# Binder design review: CHRD domain-containing protein

The target is a CHRD domain-containing protein from Dactylosporangium.

Target sequence: MRTVLTAAAALVVGATTGVTPAAAAPAPRSVSLSAYLSGAQEVPKGKGDPDATGIALLQLHRDGRLCYVLRVRNVGGDIDAAHLHRGRPGKNGPVSAPLAAPVWSGSVAACTRVGDRLAWRLRDDPERYYVNVHSSAYPDGALRGQLHRT

Starting minibinder sequence: MKLDISGFTKLEKNIVSMILVLASPGPESVEEFEEEQEKLYEDLKPDFDEKEKKTYKKMAKKYKEFIKKVLEAQ

Folding the sequences together gives this model.
Amino acid sequence: MRTVLTAAAALVVGATTGVTPAAAAPAPRSVSLSAYLSGAQEVPKGKGDPDATGIALLQLHRDGRLCYVLRVRNVGGDIDAAHLHRGRPGKNGPVSAPLAAPVWSGSVAACTRVGDRLAWRLRDDPERYYVNVHSSAYPDGALRGQLHRT
Amino acid sequence: MKLDISGFTKLEKNIVSMILVLASPGPESVEEFEEEQEKLYEDLKPDFDEKEKKTYKKMAKKYKEFIKKVLEAQ
Repeated sequence: MRTVLTAAAALVVGATTGVTPAAAAPAPRSVSLSAYLSGAQEVPKGKGDPDATGIALLQLHRDGRLCYVLRVRNVGGDIDAAHLHRGRPGKNGPVSAPLAAPVWSGSVAACTRVGDRLAWRLRDDPERYYVNVHSSAYPDGALRGQLHRT
Repeated sequence: MKLDISGFTKLEKNIVSMILVLASPGPESVEEFEEEQEKLYEDLKPDFDEKEKKTYKKMAKKYKEFIKKVLEAQ
């Protein structure tokens, strides 16, 4: 059995994604998404950590991989969870996907796979979704922010 | 071919992980990689302290050299 080249993350990805036909219109495309997170955006007003801020940078790949960086600062308590939620600004909504929590100095870089329906919705209407980060001091959410196409 | 990170500090590993995770798979040229890295840096920079800014530039350069070798091997 041949082993695929290990440097191949760049080689395999380069050969596959960089050379896709320019007019591959029927296939979903990769999109860049971002959010500014703050405690002030938590719902109801005043529930979040007033000192906490953060950013989320995400790439949603055509195959449904969601790769992201979360960076948060000044979060009270121990960070213990992060989620993607469906909900408009000012409203709470259900978890749509778990995310790796930014437990290493407020930071995380990771990928997760999302289902086809969530991937389609993130491409179509990212502003209906928000990233939420939890901590022991803020179990319902320390800070959140809506996604935007970048 | 793979990037050797065995001598990297914790901060260097964290920073290069951000580059790896958010980089477009398989840039067609070093110039394409540099353009993408400049955009990524601009998005991250407001959140970085000075050590993180310096480390990002160091890691982007190392990853650029890796990408150059990968492209030359094709």

All structures and binding effects described here are computed predictions, and none is an experimental measurement.

## 1. Asn14 to Met and Glu52 to Trp

Introducing Asn14 to Met and Glu52 to Trp into the binder sharply decreases its predicted affinity. In the starting design, Asn14 rests against target Trp104, and Glu52 forms salt bridges with target Arg71 and Arg73. The variant cannot be placed reliably on the target. Lost charge pairing is a plausible cause, but neither edit is tested alone. The start remains the reference, the best design so far and the basis for the next variant.

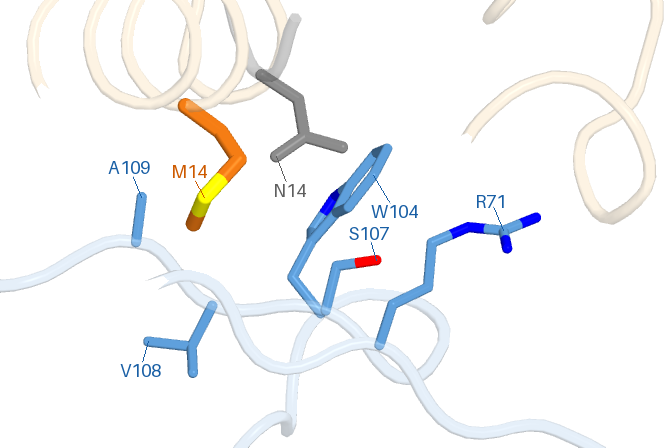
Asn14 to Met near target Arg71, Trp104 and Ser107, with the old side chain gray, the new one orange and target residues blue. Each close-up shows one of several predicted models, with close polar atoms joined by dashes; the text goes by what most predictions agree on, which may be fewer bonds.

## 2. Lys2 to Asn and Leu22 to Val

The variant with Lys2 to Asn and Leu22 to Val looks, in the model, like a far worse binder than the reference. Lys2 has no lasting target contact, whereas Leu22, in the binder's first helix, lies against target strand residues Leu57, Leu58, Tyr68 and Val69. No dependable binding arrangement remains. The shorter, beta-branched valine is the likelier cause, although the pairing leaves that open.

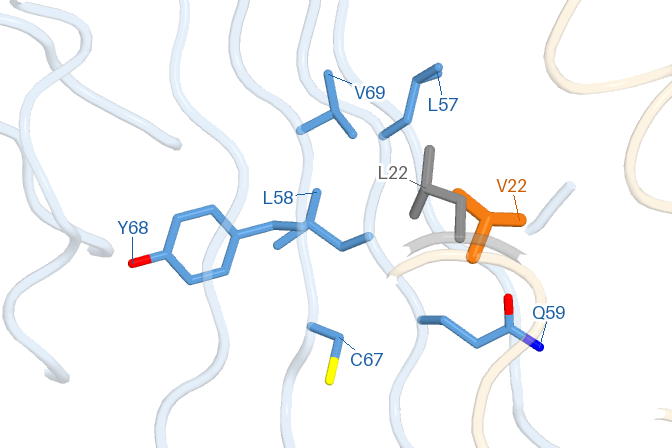
Leu22 to Val beside target Leu57, Leu58, Tyr68 and Val69.

## 3. Leu22 to Ala

Introduced into the reference, Leu22 to Ala produces a predicted loss in binding. Alanine keeps none of leucine's contacts with target Leu57, Leu58, Tyr68 and Val69, and the binder shifts. A methyl group is apparently too short to reach this hydrophobic surface, even though alanine suits a helix well.

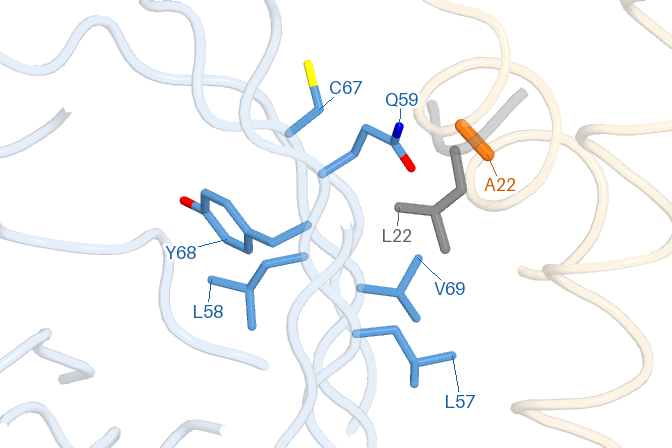
Leu22 to Ala with target Leu57, Leu58, Tyr68 and Val69.

## 4. Val21 to Ile

The computed effect of Val21 to Ile is unfavorable for binding. Val21, in the first helix, fits against target Cys67, Tyr68, Ala109 and Ala110. Isoleucine trades the Tyr68 contact for one with target Cys111, and the binder moves. Both side chains are hydrophobic and beta-branched, which suggests that the site has little room for an extra carbon.

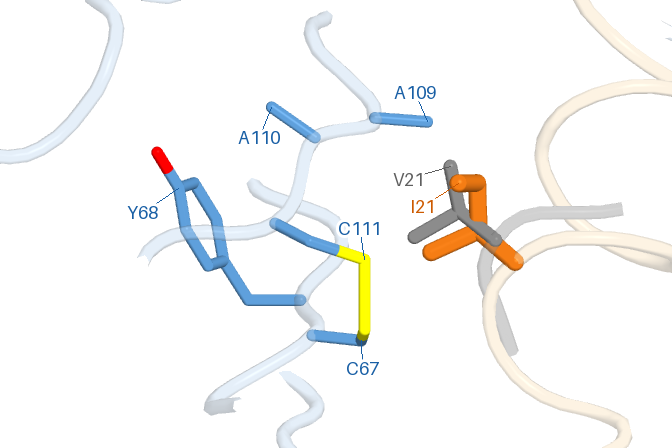
Val21 to Ile among target Cys67, Tyr68, Ala109, Ala110 and Cys111.

## 5. Asp43 to Asn

Changing Asp43 to Asn is expected to leave an about equally good binder. Either side chain at this second-helix position touches target Leu57, although the binder settles differently. The negative charge seems dispensable, as is reasonable beside a nonpolar partner. The edit is not carried forward.

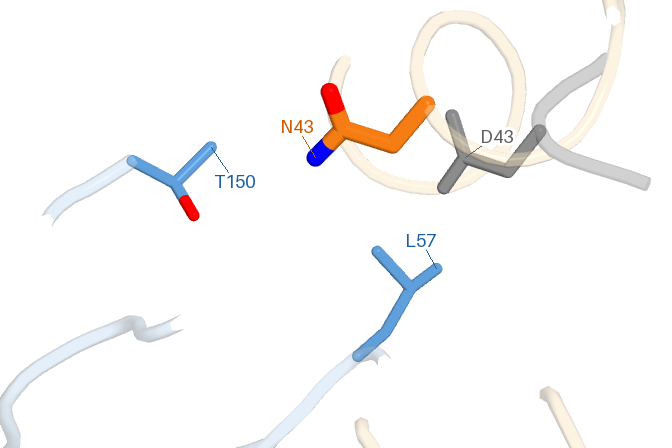
Asp43 to Asn near target Leu57 and Thr150.

## 6. Met1 to Ser and Lys2 to Ile

According to the prediction, the variant with Met1 to Ser and Lys2 to Ile binds worse than the reference. Neither position in the binder's N-terminal loop holds a steady target contact before or after. The binder shifts, and its Lys10 loses contact with target Trp104, but the local contacts do not explain why.

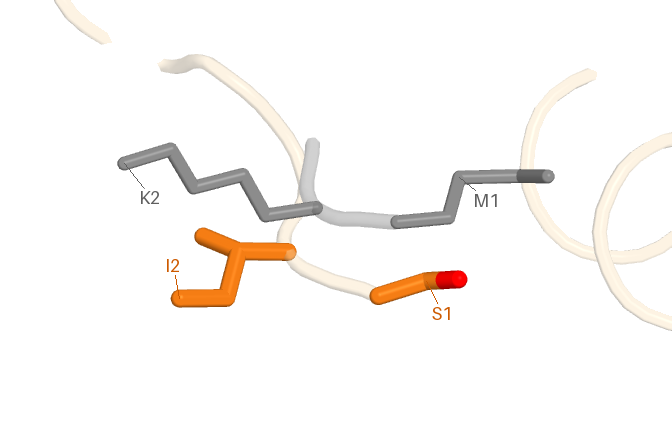
Met1 to Ser and Lys2 to Ile, with the old binder laid onto the new pose and no target residue close enough to draw.

## 7. Lys2 to Glu and Leu20 to His

Introducing Lys2 to Glu and Leu20 to His greatly increases the binder's predicted affinity. Neither original residue engages the target consistently. Now Glu2 lies against target Val4, while His20, in the first helix, meets target Leu5 and hydrogen bonds to the backbone of target Thr6.

The binder also repositions. Its Leu3 and Ile5 form backbone hydrogen bonds with target Leu5 and Thr3, respectively, and Ile5 touches target Met1. This strand-like pairing of the two N-terminal segments plausibly underlies the gain, though neither edit can take the credit alone. Both are carried into the new reference.

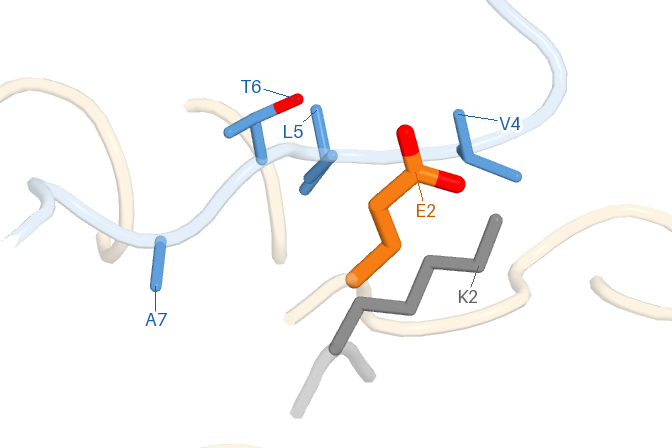
Lys2 to Glu alongside target Val4, Leu5, Thr6 and Ala7.

## 8. Leu22 to Gln

As modelled, the Leu22 to Gln variant looks like a much worse binder than the reference. Leucine here contacts target Leu57, Gln59, Tyr68 and Val69. Glutamine keeps Gln59 and Val69 and hydrogen bonds to the Leu57 backbone, but gives up the remaining packing. Farther away, contacts with target Met1 and Ala7 are lost. The new hydrogen bond probably cannot repay the cost of placing a polar amide on a hydrophobic patch.

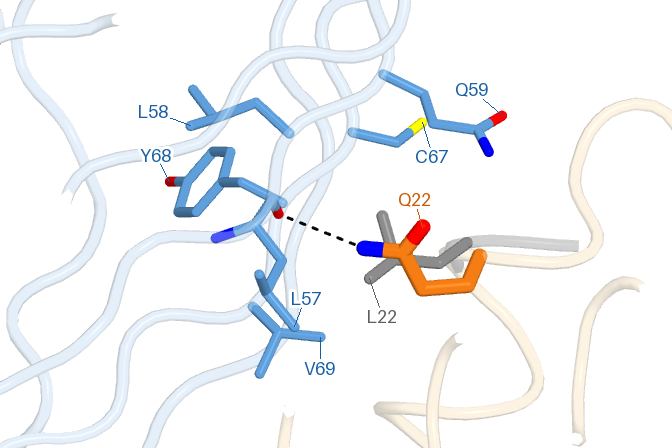
Leu22 to Gln beside target Leu57, Gln59, Tyr68 and Val69.

## 9. Val21 to Leu

Made in the reference, Val21 to Leu produces a large loss in predicted binding. Valine sits among target Cys67, Tyr68, Ala109, Ala110 and Cys111, whereas the leucine variant yields no trustworthy complex. Leucine reaches farther and branches differently, so it may hold the helix away from these strands.

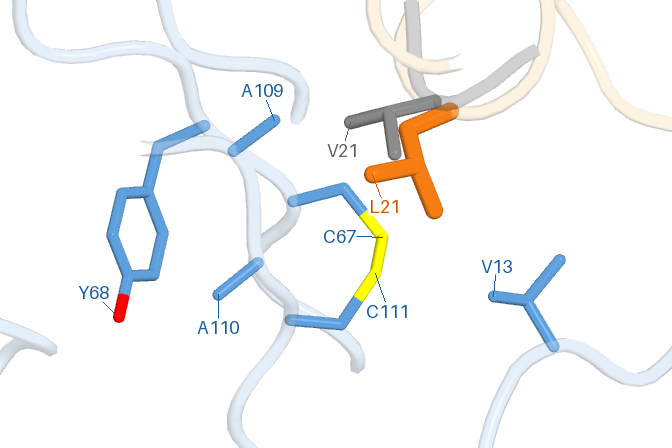
Val21 to Leu near target Cys67, Tyr68, Ala109, Ala110 and Cys111.

## 10. Val21 to Ile

In the present reference, the predicted effect of Val21 to Ile is strongly unfavorable. Isoleucine retains valine's contacts with target Cys67, Ala109, Ala110 and Cys111 but again loses Tyr68, and the binder's neighboring Leu22 parts from target Leu57. The N-terminal pairing does not appear to make this site more tolerant of bulk.

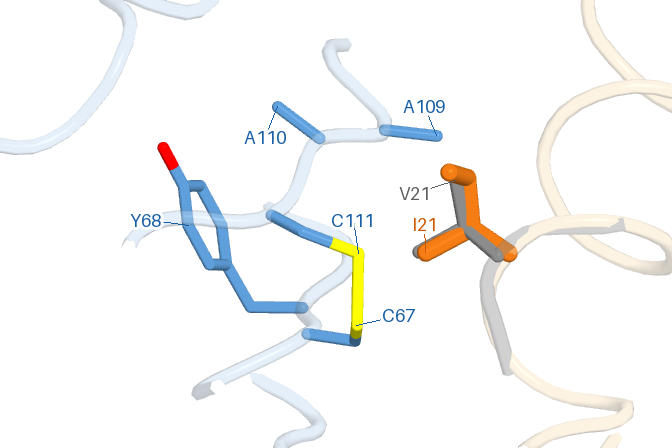
Val21 to Ile with target Cys67, Tyr68 and Ala109 through Cys111.

## 11. Pro27 to Val

Changing Pro27 to Val is expected to give a much stronger binder. This loop position only grazes target Arg29 with either side chain. Elsewhere, binder Asp47 gains contact with target Ile55, binder Val21 leaves target Cys67 and Tyr68, and binder Met1 loses its backbone hydrogen bond to target Ala7.

These contacts do not readily explain the gain. Removing proline's ring may let the loop adopt a more suitable shape, but that is conjecture. The variant becomes the reference.

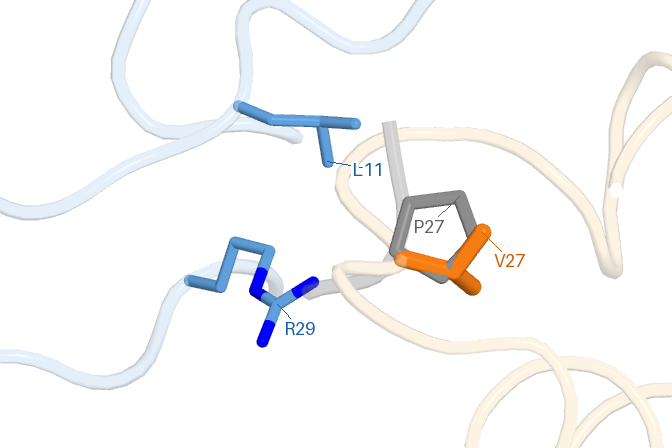
Pro27 to Val near target Leu11 and Arg29.

## 12. Phe48 to Trp

The prediction has the Phe48 to Trp variant binding far worse than the reference. Phe48, in the loop after the second helix, leans on target Arg71, which tryptophan scarcely reaches. Binder Asp47 also loses its contact with target Ile55 and its backbone hydrogen bond to Arg71. The larger ring seems to fit poorly and unsettle its neighbor.

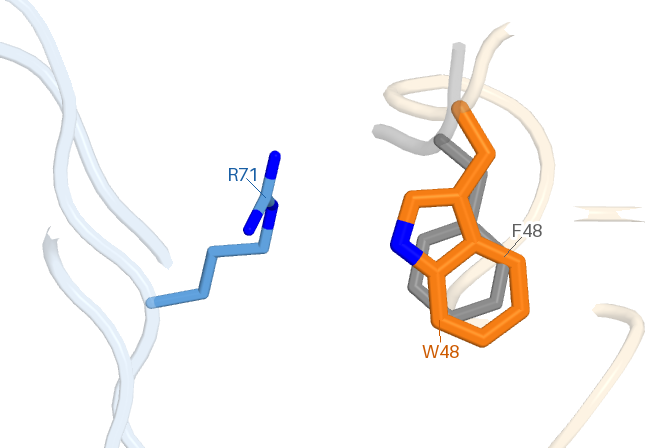
Phe48 to Trp beside target Arg71.

## 13. Lys13 to Arg

Introducing Lys13 to Arg leaves the binder's predicted affinity essentially unchanged. Lysine, in the first helix, touches target Met1, while arginine finds no regular partner. The binder shifts, and its His20 loses contact with target Thr6. These contacts appear to be worth little, and the reference keeps lysine.

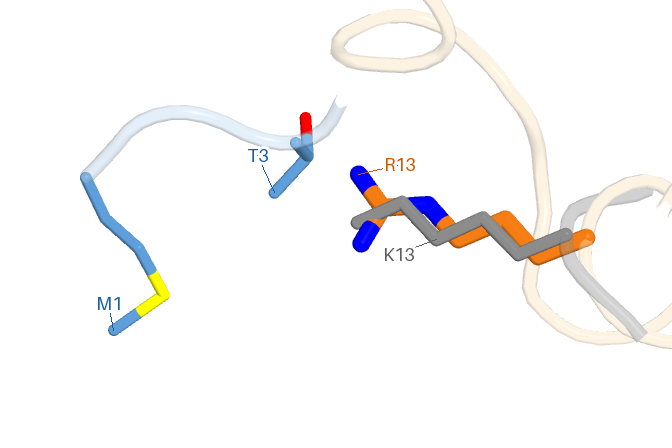
Lys13 to Arg near target Met1 and Thr3.

## 14. Asp47 to Phe

The Asp47 to Phe variant looks, by prediction, like a better binder than the reference. Aspartate, at the end of the second helix, touches target Ile55 and forms salt bridges and backbone hydrogen bonds with target Arg71 and Arg73. Phenylalanine keeps the backbone bond to Arg71 and spreads across target Tyr36, Thr53, Gly54, Ile55 and both arginines.

Arginine offers a flat, charged group that can lie against an aromatic ring, and the broader coverage may outweigh the lost salt bridges. The gain comes despite binder Val21 losing target Ala110 and binder Phe48 loosening from Arg71. Phe47 joins the reference.

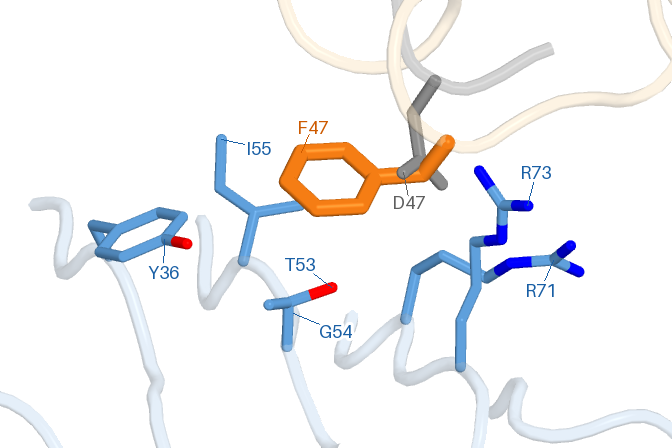
Asp47 to Phe among target Tyr36, Thr53, Gly54, Ile55, Arg71 and Arg73.

## 15. Glu2 to Gln and Lys10 to Tyr

Introduced together, Glu2 to Gln and Lys10 to Tyr produce no appreciable change in computed binding. Glu2 lies along target Val4, Leu5 and Thr6, whereas glutamine merely brushes Val4. In the first helix, tyrosine meets target Trp104 as lysine does, and the binder shifts. Both positions may be tolerant, or the effects may cancel. Neither edit is kept.

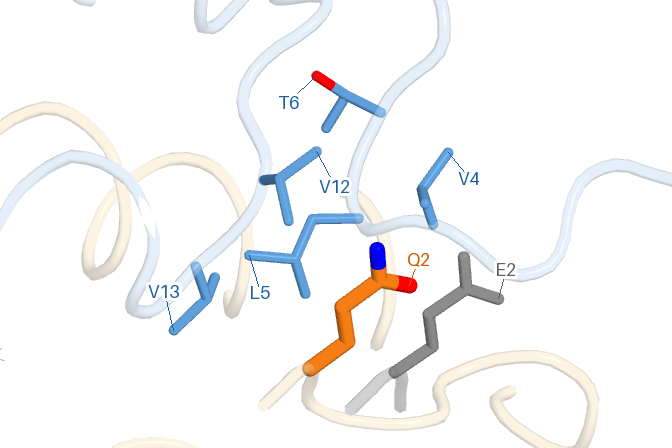
Glu2 to Gln beside target Val4, Leu5 and Thr6.

## 16. His20 to Ser

The modelled effect of His20 to Ser is roughly neutral for binding. Serine gives up histidine's contact with target Leu5. As the binder moves, its Glu2 leaves target Val4, and its Leu3 and Ile5 lose their backbone pairing. The contacts do not explain why this costs so little, and the result cautions against treating either histidine or the pairing as essential. The reference retains His20.

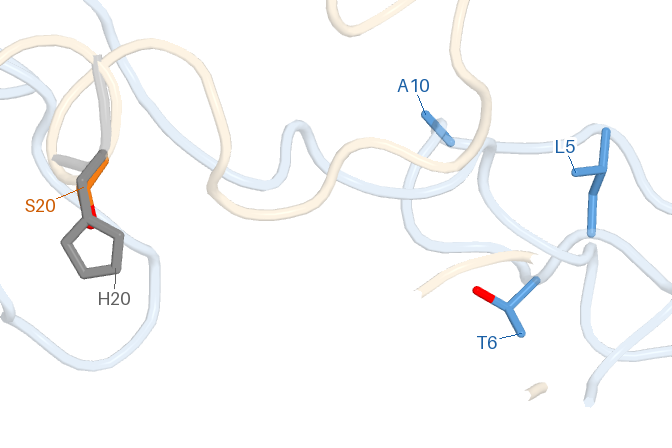
His20 to Ser near target Leu5, Thr6 and Ala10.

## 17. Gly26 to Gln and Phe48 to Glu

Changing Gly26 to Gln and Phe48 to Glu is predicted to leave a far weaker binder. Gly26, in a loop, hydrogen bonds through its backbone to target Arg29. Glutamine instead touches target Ala27 and bonds to target His61 and the Pro28 backbone. Position 48 exchanges a glancing contact with target Arg71 for contact with Arg73.

Binder Pro46 gains a backbone hydrogen bond to Arg73, but binder Phe47 loses target Tyr36. The new polar contacts may come at the price of distorted loops, with neither edit singled out.

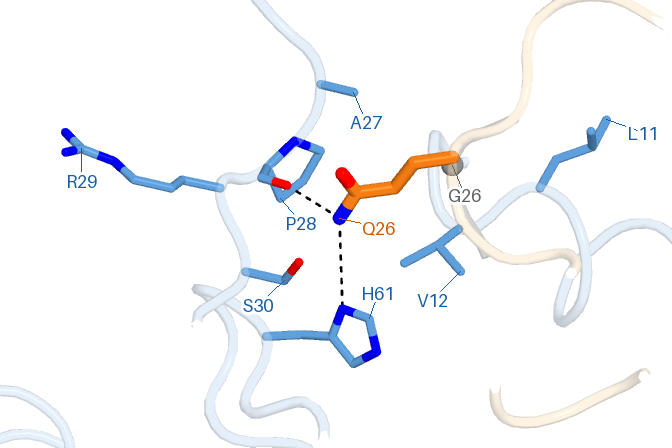
Gly26 to Gln near target Ala27, Pro28, Arg29 and His61.

## 18. Leu3 to Ala and Leu44 to Arg

According to the prediction, the variant with Leu3 to Ala and Leu44 to Arg binds far worse than the reference. Leu3 pairs through its backbone with target Leu5, and Leu44, in the second helix, rests on target Leu57. The variant has no convincing bound position. Alanine could in principle keep the backbone bond, so suspicion falls on the new charge beside Leu57 and near target Arg71, although that edit is not isolated.

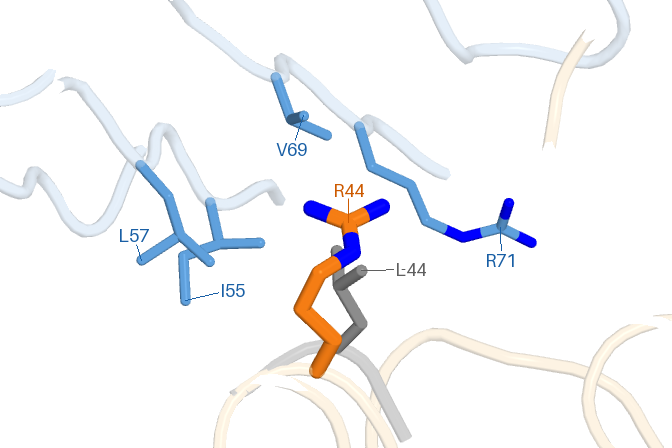
Leu44 to Arg near target Ile55, Leu57, Val69 and Arg71.

## The best design and what the target wants

The best design overall is variant 14, which carries Lys2 to Glu, Leu20 to His, Pro27 to Val and Asp47 to Phe. It is predicted to bind far better than the start, and its interface is modelled with confidence.

Final sequence: MELDISGFTKLEKNIVSMIHVLASPGVESVEEFEEEQEKLYEDLKPFFDEKEKKTYKKMAKKYKEFIKKVLEAQ

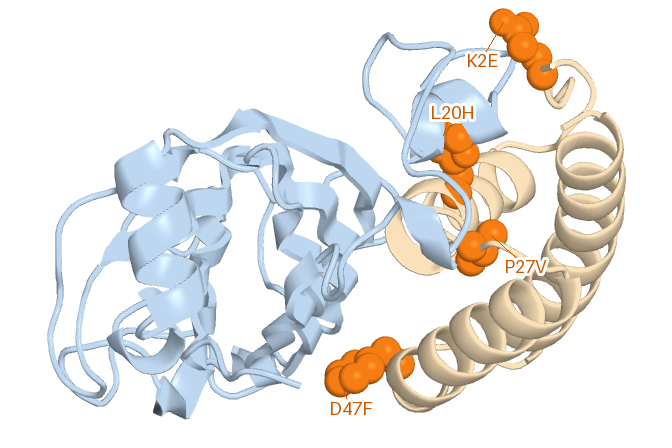
The final complex, with the target pale blue, the binder pale orange and side chains that differ from the start as orange spheres.

The predictions favor closely fitted hydrophobic side chains against the target's strands. Binder position 21 does best with valine, near target Ala109 and Cys111, and poorly with the larger isoleucine or leucine. Position 22 favors leucine over target Leu57, Tyr68 and Val69, rather than anything shorter or polar. At position 47, phenylalanine is preferred to aspartate despite the neighboring target arginines.

Around this core, the predictions favor valine over proline at binder position 27, and Glu2 with His20 toward the target's N-terminal segment, though neither of that pair appears indispensable. Binder positions 13 and 43 tolerate conservative edits, while tryptophan at 48 is best avoided. Evidence from paired edits also supports, less firmly, keeping binder Leu44 nonpolar, Gly26 in its loop, Asn14 beside target Trp104 and Glu52 paired with target Arg71.